The target is a cupin domain-containing protein from Bacillaceae, annotated as an (S)-ureidoglycine aminohydrolase; the sequence used may be one domain of it. The site lies mostly on β-strands and mixes aromatic, aliphatic and charged side chains.

Target sequence: MAFVVKKISTQEFEQLGIDTWEPWENTTHKAPWKVEETESFYVLEGEVNITVGDTTYNVTENMLVSLPKGLVCIWDIPKYLKKVYKLNFEMD

Starting nanobody (VHH): QVQLVESGGGLVQPGGSLRLSCAASGFTFEDDKNLLMGWFRQAPGQGLEAVAAIDNDGGDTYYADSVKGRFTISRDNSKNTLYLQMNSLRAEDTAVYYCAASISYGGYLDDEDAYWGQGTLVTVSS

Modelled complex:
């Protein structure tokens, strides 16, 4: 699975079955993170900044992210993030 | 409390080498809590970049493309110390280098503790 960061429509949300994904939330923290299993997530509320190499992606509501296994990044929740996620999800 | 203290920075000419050290206290590298340690850098006027990382569950290592083949991350559990060997240094490697650690529960960010060092300056200049 390639690294993906994009805003998606309601149709895409429904087509991908995101309403069945596992909930997760947290407040302010910043950490290095190695992705242990390919993770797809969709932001319901708030935001997270994800730094990969020298690029920082600001991920906000209604955005879909896919993080491939083995990716090393900086995970930075400035205030609050509520997301749903699914491990090893195939978008095809 | 947890501390990470970097050392080994300095001024070096292009093509030279430096070894950075990160001494950890307040936790032990042998802990099975999914410890990830790494080196991160920030060049003047730039954002933070992930340089290299090493995890606890088999010594898997990760490198930024810009440093592959030149930098080697390692750790010595008996000394509770993380290292970054930097060879063939270039001007663009000039940055403050930070050691960082995270401990995740079940390989996920929930309940994660993260710790950052204060940084050590590396300057690569003629």
């Amino acid at each position: 699975m390639a690294f993906v960061v994009k805003k998606i429509s309601t149709q895409e949300f429904e087509q991908l079955g995101i309403d069945t994904w596992e909930p997760w939330e947290n407040t302010t923290h910043k950490a290095p993170w190695k992705v242990e299993e390919t993770e797809s997530f969709y932001v319901l509320e708030g935001e997270v900044n994800i730094t990969v190499g020298d690029t920082t992606y600001n991920v906000t509501e209604n955005m879909l992210v896919s993080l491939p296994k083995g990716l090393v990044c900086i995970w930075d929740i400035p205030k609050y993030l509520k997301k749903v996620y699914k491990l090893n999800f195939e978008m095809d | 409390q947890v501390q990470l203290v970097e050392s080994g920075g300095g001024l070096v000419q292009p093509g030279g080498s430096l070894r950075l050290s990160c001494a950890a206290s307040g936790f032990t590298f042998e802990d099975d809590k999914n410890l990830l340690m790494g080196w991160f850098r920030q060049a003047p006027g730039q954002g933070l970049e992930a340089v290299a990382a090493i995890d606890n569950d088999g010594g898997d290592t990760y490198y930024a493309d810009s440093v592959k083949g030149r930098f080697t991350i390692s750790r010595d559990n008996s000394k509770n110390t993380l290292y970054l060997q930097m060879n063939s240094l270039r001007a663009e490697d000039t940055a403050v280098y930070y050691c960082a650690a995270s401990i995740s529960y079940g390989g996920y960010l929930d309940d994660e503790d993260a710790y950052w060092g204060q940084g050590t300056l590396v300057t690569v200049s003629s």

All structures and binding effects are computed predictions, not measurements. Numbering is sequential along each chain and follows no antibody scheme.

In the starting design, which is the first lead, binder L36 in CDR1 rests on target P32, W33 and K34. In CDR2, D55 and D60 form salt bridges with target K34. CDR3 extends across target W24, A31, P32, W33 and Y85, and framework residues add contacts that include target P32 and I74.

The first design changes A to I at position 101 and A to W at position 114, and is predicted to bind much worse. In the current lead, binder A101 grazes target P32 and binder A114 sits against target A31. The variant cannot be placed reliably on the target. There may be too little room for larger side chains here, although the effects of the two changes cannot be separated.

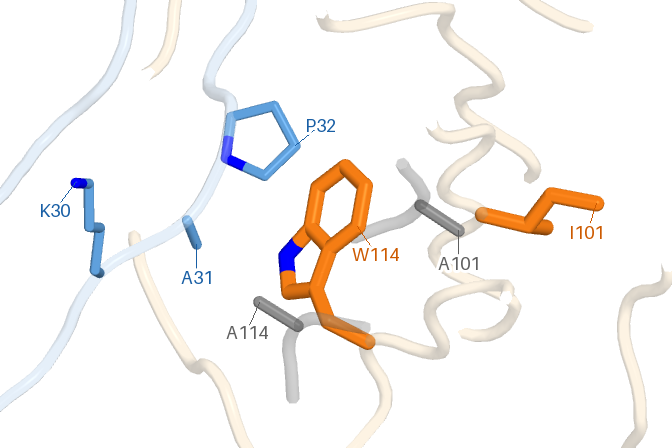
A to I at position 101 and A to W at position 114, with old side chains gray, new ones orange, and target K30, A31 and P32 blue. Here and below, any dashes link polar atoms that lie close in one sampled model; only those that persist from model to model count as bonds in the text.

Changing Y to D at position 62 is expected to reduce affinity sharply. The CDR2 tyrosine lies against target V72, and with aspartate no dependable binding mode emerges. A short, charged side chain is probably a poor substitute for an aromatic ring on this nonpolar patch.

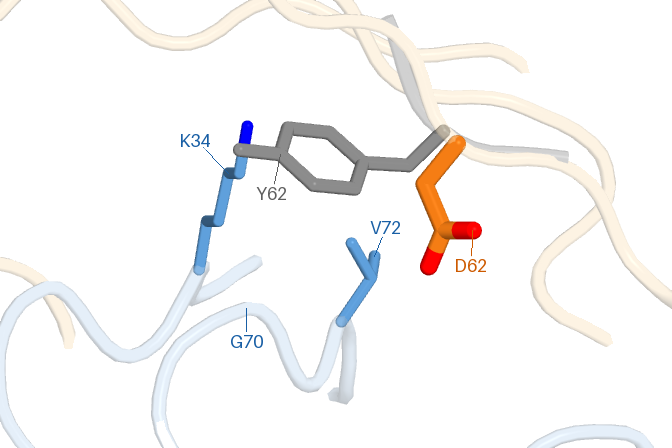
Y to D at position 62, with target K34, G70 and V72.

With D to L at position 110 and D to H at position 111, the nanobody is less likely to bind, by the model. Binder D110 contacts target W24 in the current lead, while binder D111 only brushes target N26. The variant's placement is uncertain, so its contacts cannot explain the loss. The starting design remains the current lead.

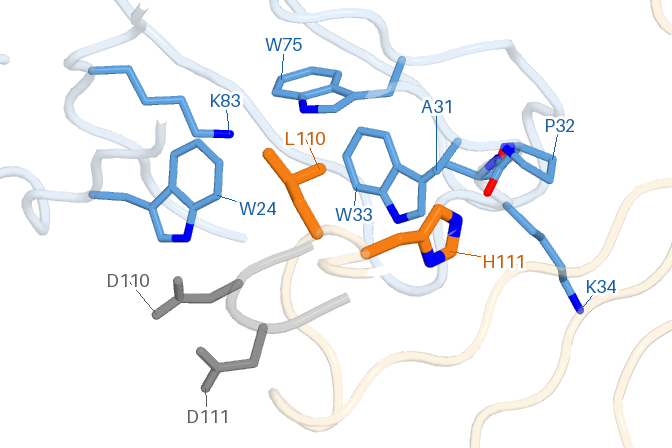
D to L at position 110 and D to H at position 111, overlaid on the earlier pose near target W24, W33 and W75.

A change of L to P at position 109 is predicted to be neutral. The CDR3 leucine leans on target W33. Proline keeps that contact, reaches target A31 and W75, and makes a backbone hydrogen bond to target H29. Nearby, binder G107 and Y108 gain hydrogen bonds to target W33 and E39, respectively. The added contacts bring no net advantage, and the change is not kept.

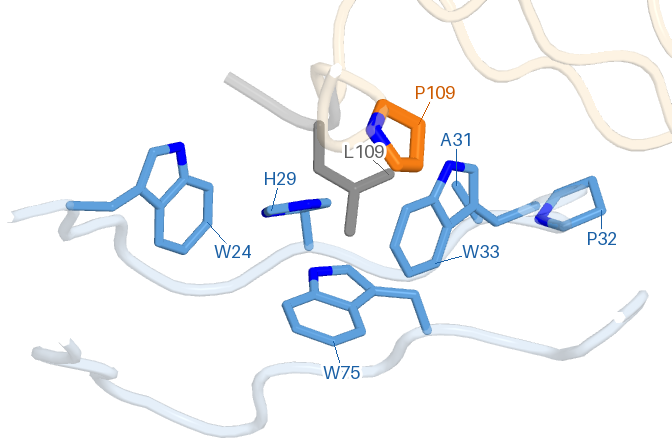
L to P at position 109, with target H29, A31, W33 and W75.

The next design, E to L at position 112, is predicted to bind better. The glutamate hardly reaches target A31 and P32, whereas leucine settles against target W33 and forms a backbone hydrogen bond to H29. Binder Y108 also gains contacts with target E39 and K83, though binder A100 eases away from target P32. A nonpolar side chain plausibly suits the tryptophan surface better than a carboxylate, which is costly to remove from water. This design becomes the current lead.

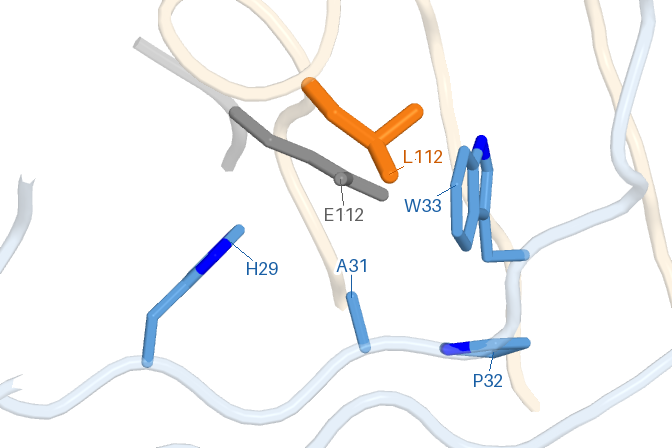
E to L at position 112, with target H29, A31, P32 and W33.

Combining D to I at position 60, A to K at position 100 and S to L at position 102 is predicted to be strongly deleterious. In the current lead, binder D60 pairs with target K34, binder S102 hydrogen-bonds to the backbone of target P32, and binder A100 lies at the edge of that proline. The variant yields no reliable complex. Isoleucine and leucine side chains cannot make those polar interactions, and lysine may crowd the proline, so any of the changes could contribute.

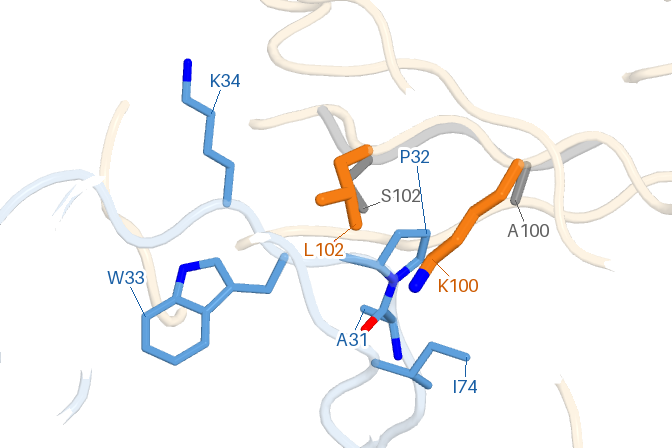
A to K at position 100 and S to L at position 102, overlaid on the earlier pose near target P32, W33 and I74.

Changing L to V at position 36 together with D to E at position 55 makes binding much less likely, by the model. Binder L36 spans target P32, W33 and K34, and binder D55 pairs with the same lysine. Both replacements preserve chemical character, yet the variant has no well-defined position on the target. This suggests that side-chain length or shape matters at one or both positions.

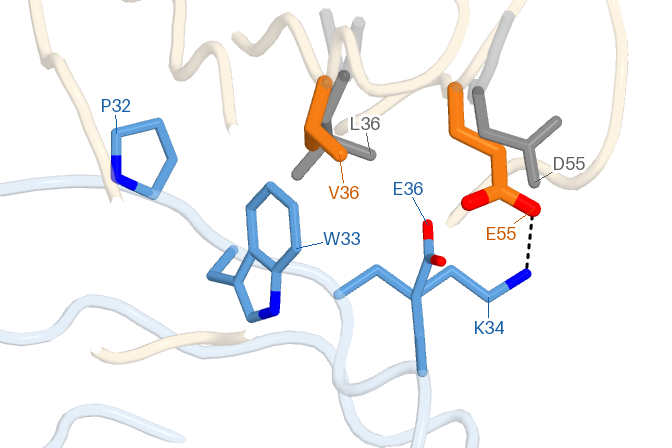
L to V at position 36 and D to E at position 55, with target P32, W33, K34 and E36.

A design with Y to H at position 108 and L to P at position 112 is expected to reduce affinity. Histidine still touches target W24 and Y85 but lacks the tyrosine's hydrogen bonds and packing with E39 and K83. Proline retains the backbone bond to target H29 while giving up W33, and binder L109 loses target W24. Either the shorter reach at 108 or the lost packing at 112 could account for the decline.

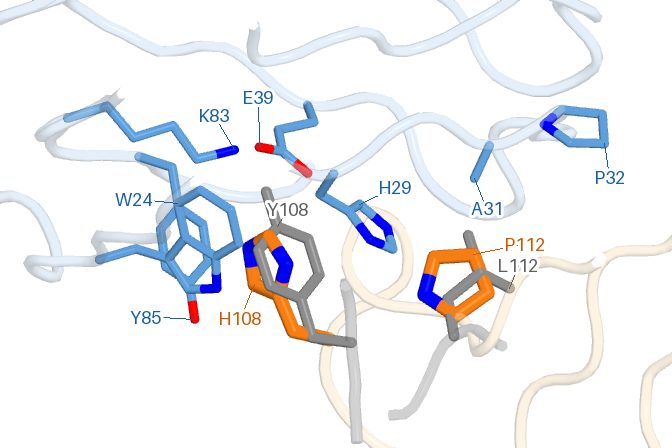
Y to H at position 108 and L to P at position 112, with target W24, H29, E39, K83 and Y85.

With L to Y at position 36, Y to E at position 108 and D to G at position 110, the nanobody is predicted to bind worse. Binder Y36 keeps the leucine's partners. Binder E108 forms a salt bridge with target K83 but also approaches target E39, where repulsion may offset the gain. Glycine gives up the aspartate's hydrogen bond and packing with target W24. Despite some new packing elsewhere, the salt bridge from binder D55 to target K34 is also lost.

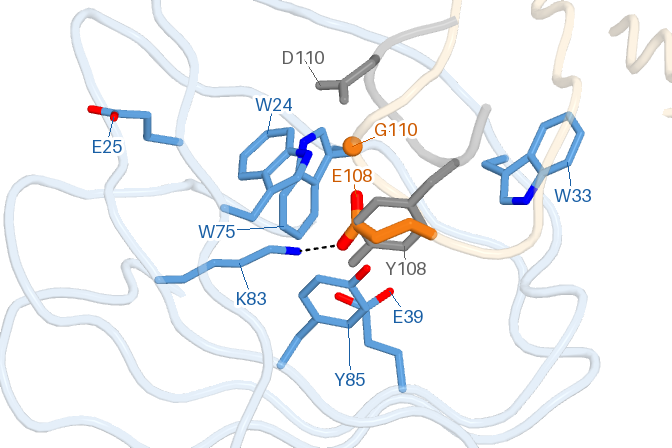
Y to E at position 108 and D to G at position 110, with target W24, E39, K83 and Y85.

Another design changes L to R at position 36, Y to M at position 62 and Y to W at position 108, and is expected to reduce affinity greatly. The original residues cover target P32 to K34, V72, and the region around E39 and K83, respectively. No trustworthy arrangement is found for the variant. Added charge at 36, the lost ring at 62 and the missing hydroxyl at 108 are all possible causes.

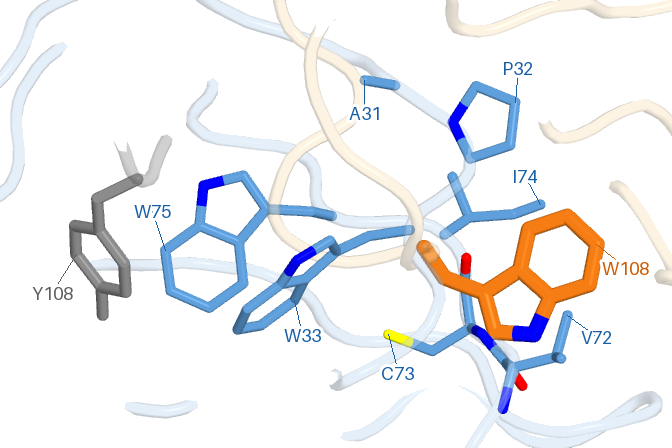
Y to W at position 108, overlaid on the earlier pose near target P32, W33, I74 and W75.

Changing L to S at position 109 is predicted to leave binding about the same. The leucine lies among target W24, W33 and W75. Serine stays against W33, adds a backbone hydrogen bond to it and bonds to target E39, while binder Y108 loses its contacts with target W24 and E39. Gains and losses appear to balance, and the current lead is unchanged.

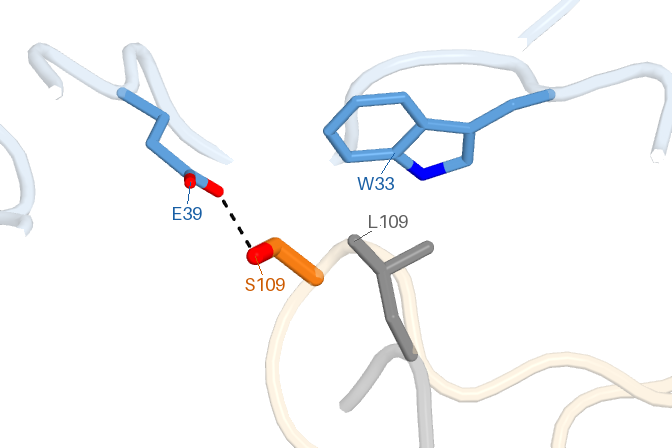
L to S at position 109, with the old binder overlaid on the new pose near target W33 and E39.

Together, M to V at position 37, L to S at position 109 and D to S at position 110 are predicted to be beneficial. Binder S109 trades the leucine's tryptophan contacts for hydrogen bonds to target E39 and K83 and packing on Y85. Binder position 110 shifts from target W24 to W33 and W75, hydrogen-bonding to the latter. Binder D111 now bonds to target W24, while binder Y108 releases W24 and E39. Position 37 has no persistent target contact before or after. Since S109 alone is neutral, the gain presumably requires at least one of the other changes. All three are carried forward in the current lead.

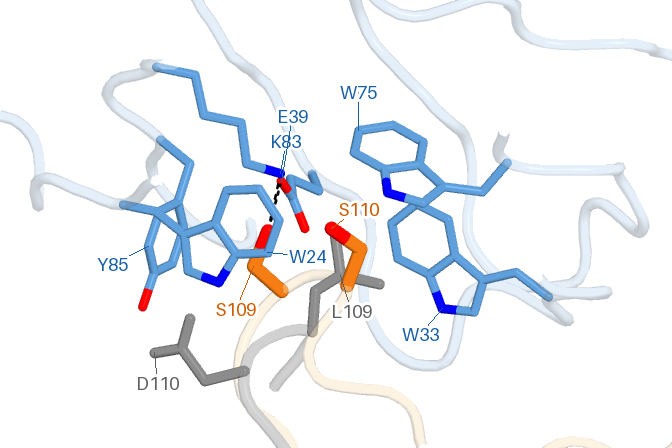
L to S at position 109 and D to S at position 110, with the old binder overlaid on the new pose near target W33, E39, W75 and K83.

The single change of L to N at position 36 leaves the nanobody far less likely to bind, by the model. Leucine covers target P32, W33 and K34, and the asparagine variant has no convincing placement. Asparagine is similar in size but polar, which points to a need for nonpolar packing here.

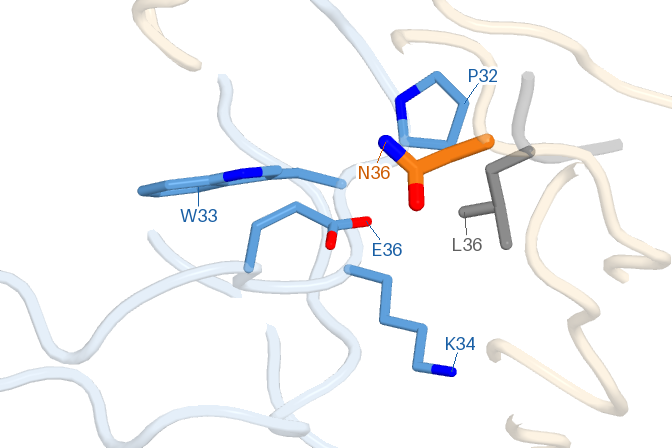
L to N at position 36, with target P32, W33, K34 and E36.

Changing G to E at position 58 and D to E at position 113 is expected to enhance affinity. Neither position contacts the target consistently in either design. Elsewhere, binder L112 gains packing on target W75, and binder S110 loses its hydrogen bond to that residue. An indirect effect on the loops is possible, but the contacts do not clearly explain the result. This design becomes the current lead.

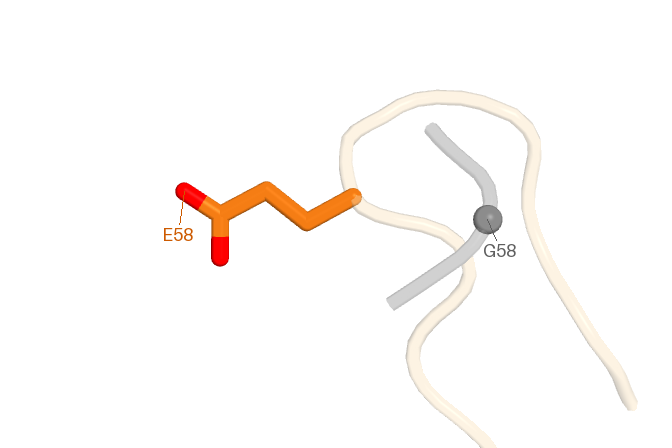
G to E at position 58, with the old binder overlaid on the new pose and no target residue near enough to draw.

A design with L to G at position 112 is predicted to bind much worse. Leucine nestles against target A31, W33 and W75 and makes a backbone hydrogen bond to H29, whereas glycine only skims H29. Binder S104, S109 and S110 also lose contacts with target E36, Y85 and K83, respectively. Removing the side chain probably both uncovers the tryptophans and loosens CDR3.

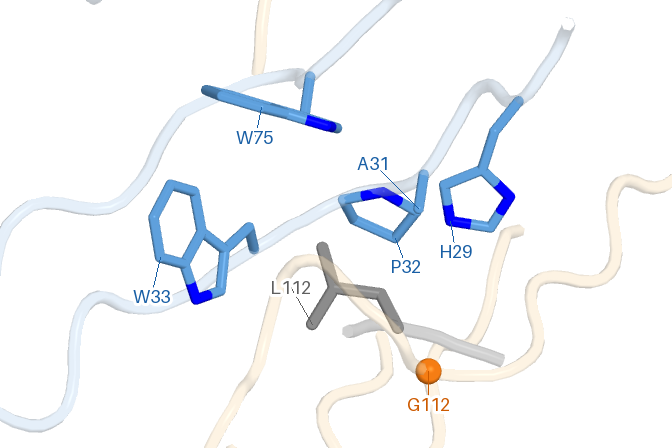
L to G at position 112, with target H29, A31, W33 and W75.

Changing L to T at position 112 is predicted to be highly deleterious. Threonine keeps the backbone bond to target H29 and adds further hydrogen bonding to it, but loses the packing on A31, W33 and W75. Neighbouring contacts rearrange, with binder Y108 gaining target Y85 and L87 and binder S110 losing target W33. Polar bonding to the histidine apparently cannot replace the leucine's nonpolar contact.

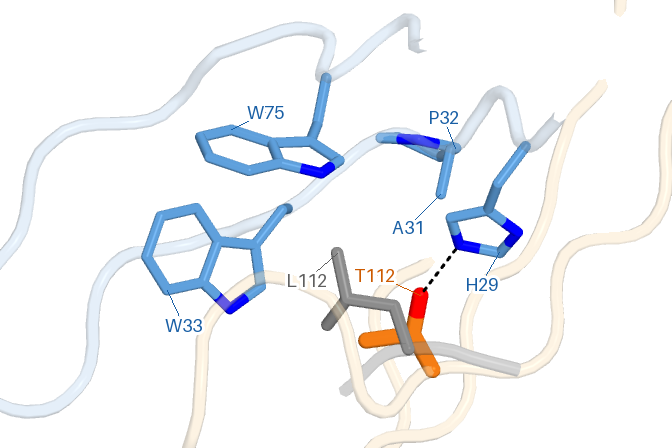
L to T at position 112, with target H29, A31, W33 and W75.

The best design overall carries M to V at position 37, G to E at position 58, L to S at position 109, D to S at position 110, E to L at position 112 and D to E at position 113. It is predicted to bind far better than the starting design, and its interface is modelled with confidence.

Final sequence: QVQLVESGGGLVQPGGSLRLSCAASGFTFEDDKNLLVGWFRQAPGQGLEAVAAIDNDEGDTYYADSVKGRFTISRDNSKNTLYLQMNSLRAEDTAVYYCAASISYGGYSSDLEAYWGQGTLVTVSS

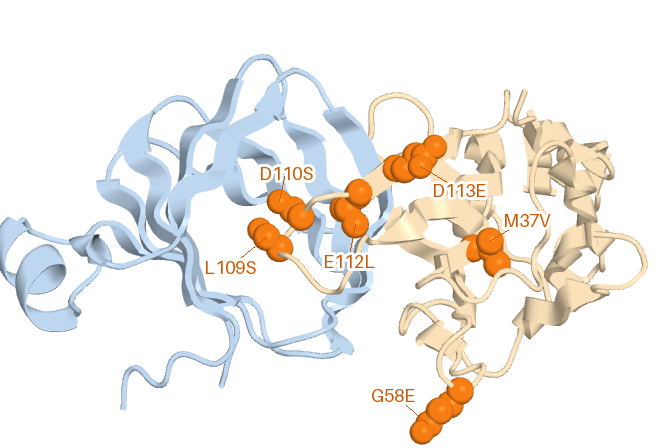
The final complex, with the target pale blue, the binder pale orange and side chains that differ from the start as orange spheres.

The predictions favor a binder that covers the target's nonpolar surface at A31, P32, W33, V72 and W75. Single changes give the clearest support to leucine at binder positions 36 and 112 and tyrosine at 62, while framework F40, L48 and W116 supply further, untested packing. Around this core, the favored design keeps binder D55 and D60 paired with target K34, and small residues at binder positions 100 to 102 and 114 near target A31 and P32. Serines at binder positions 109 and 110 offer uncharged hydrogen-bonding groups to the target's E39 and K83 region. These surrounding preferences rest on combined changes and are less certain, as are the roles of binder V37, E58 and E113. The predictions disfavor polar or very small replacements for the nonpolar anchors and, more tentatively, bulk beside target A31 and P32 or negative charge next to target E39.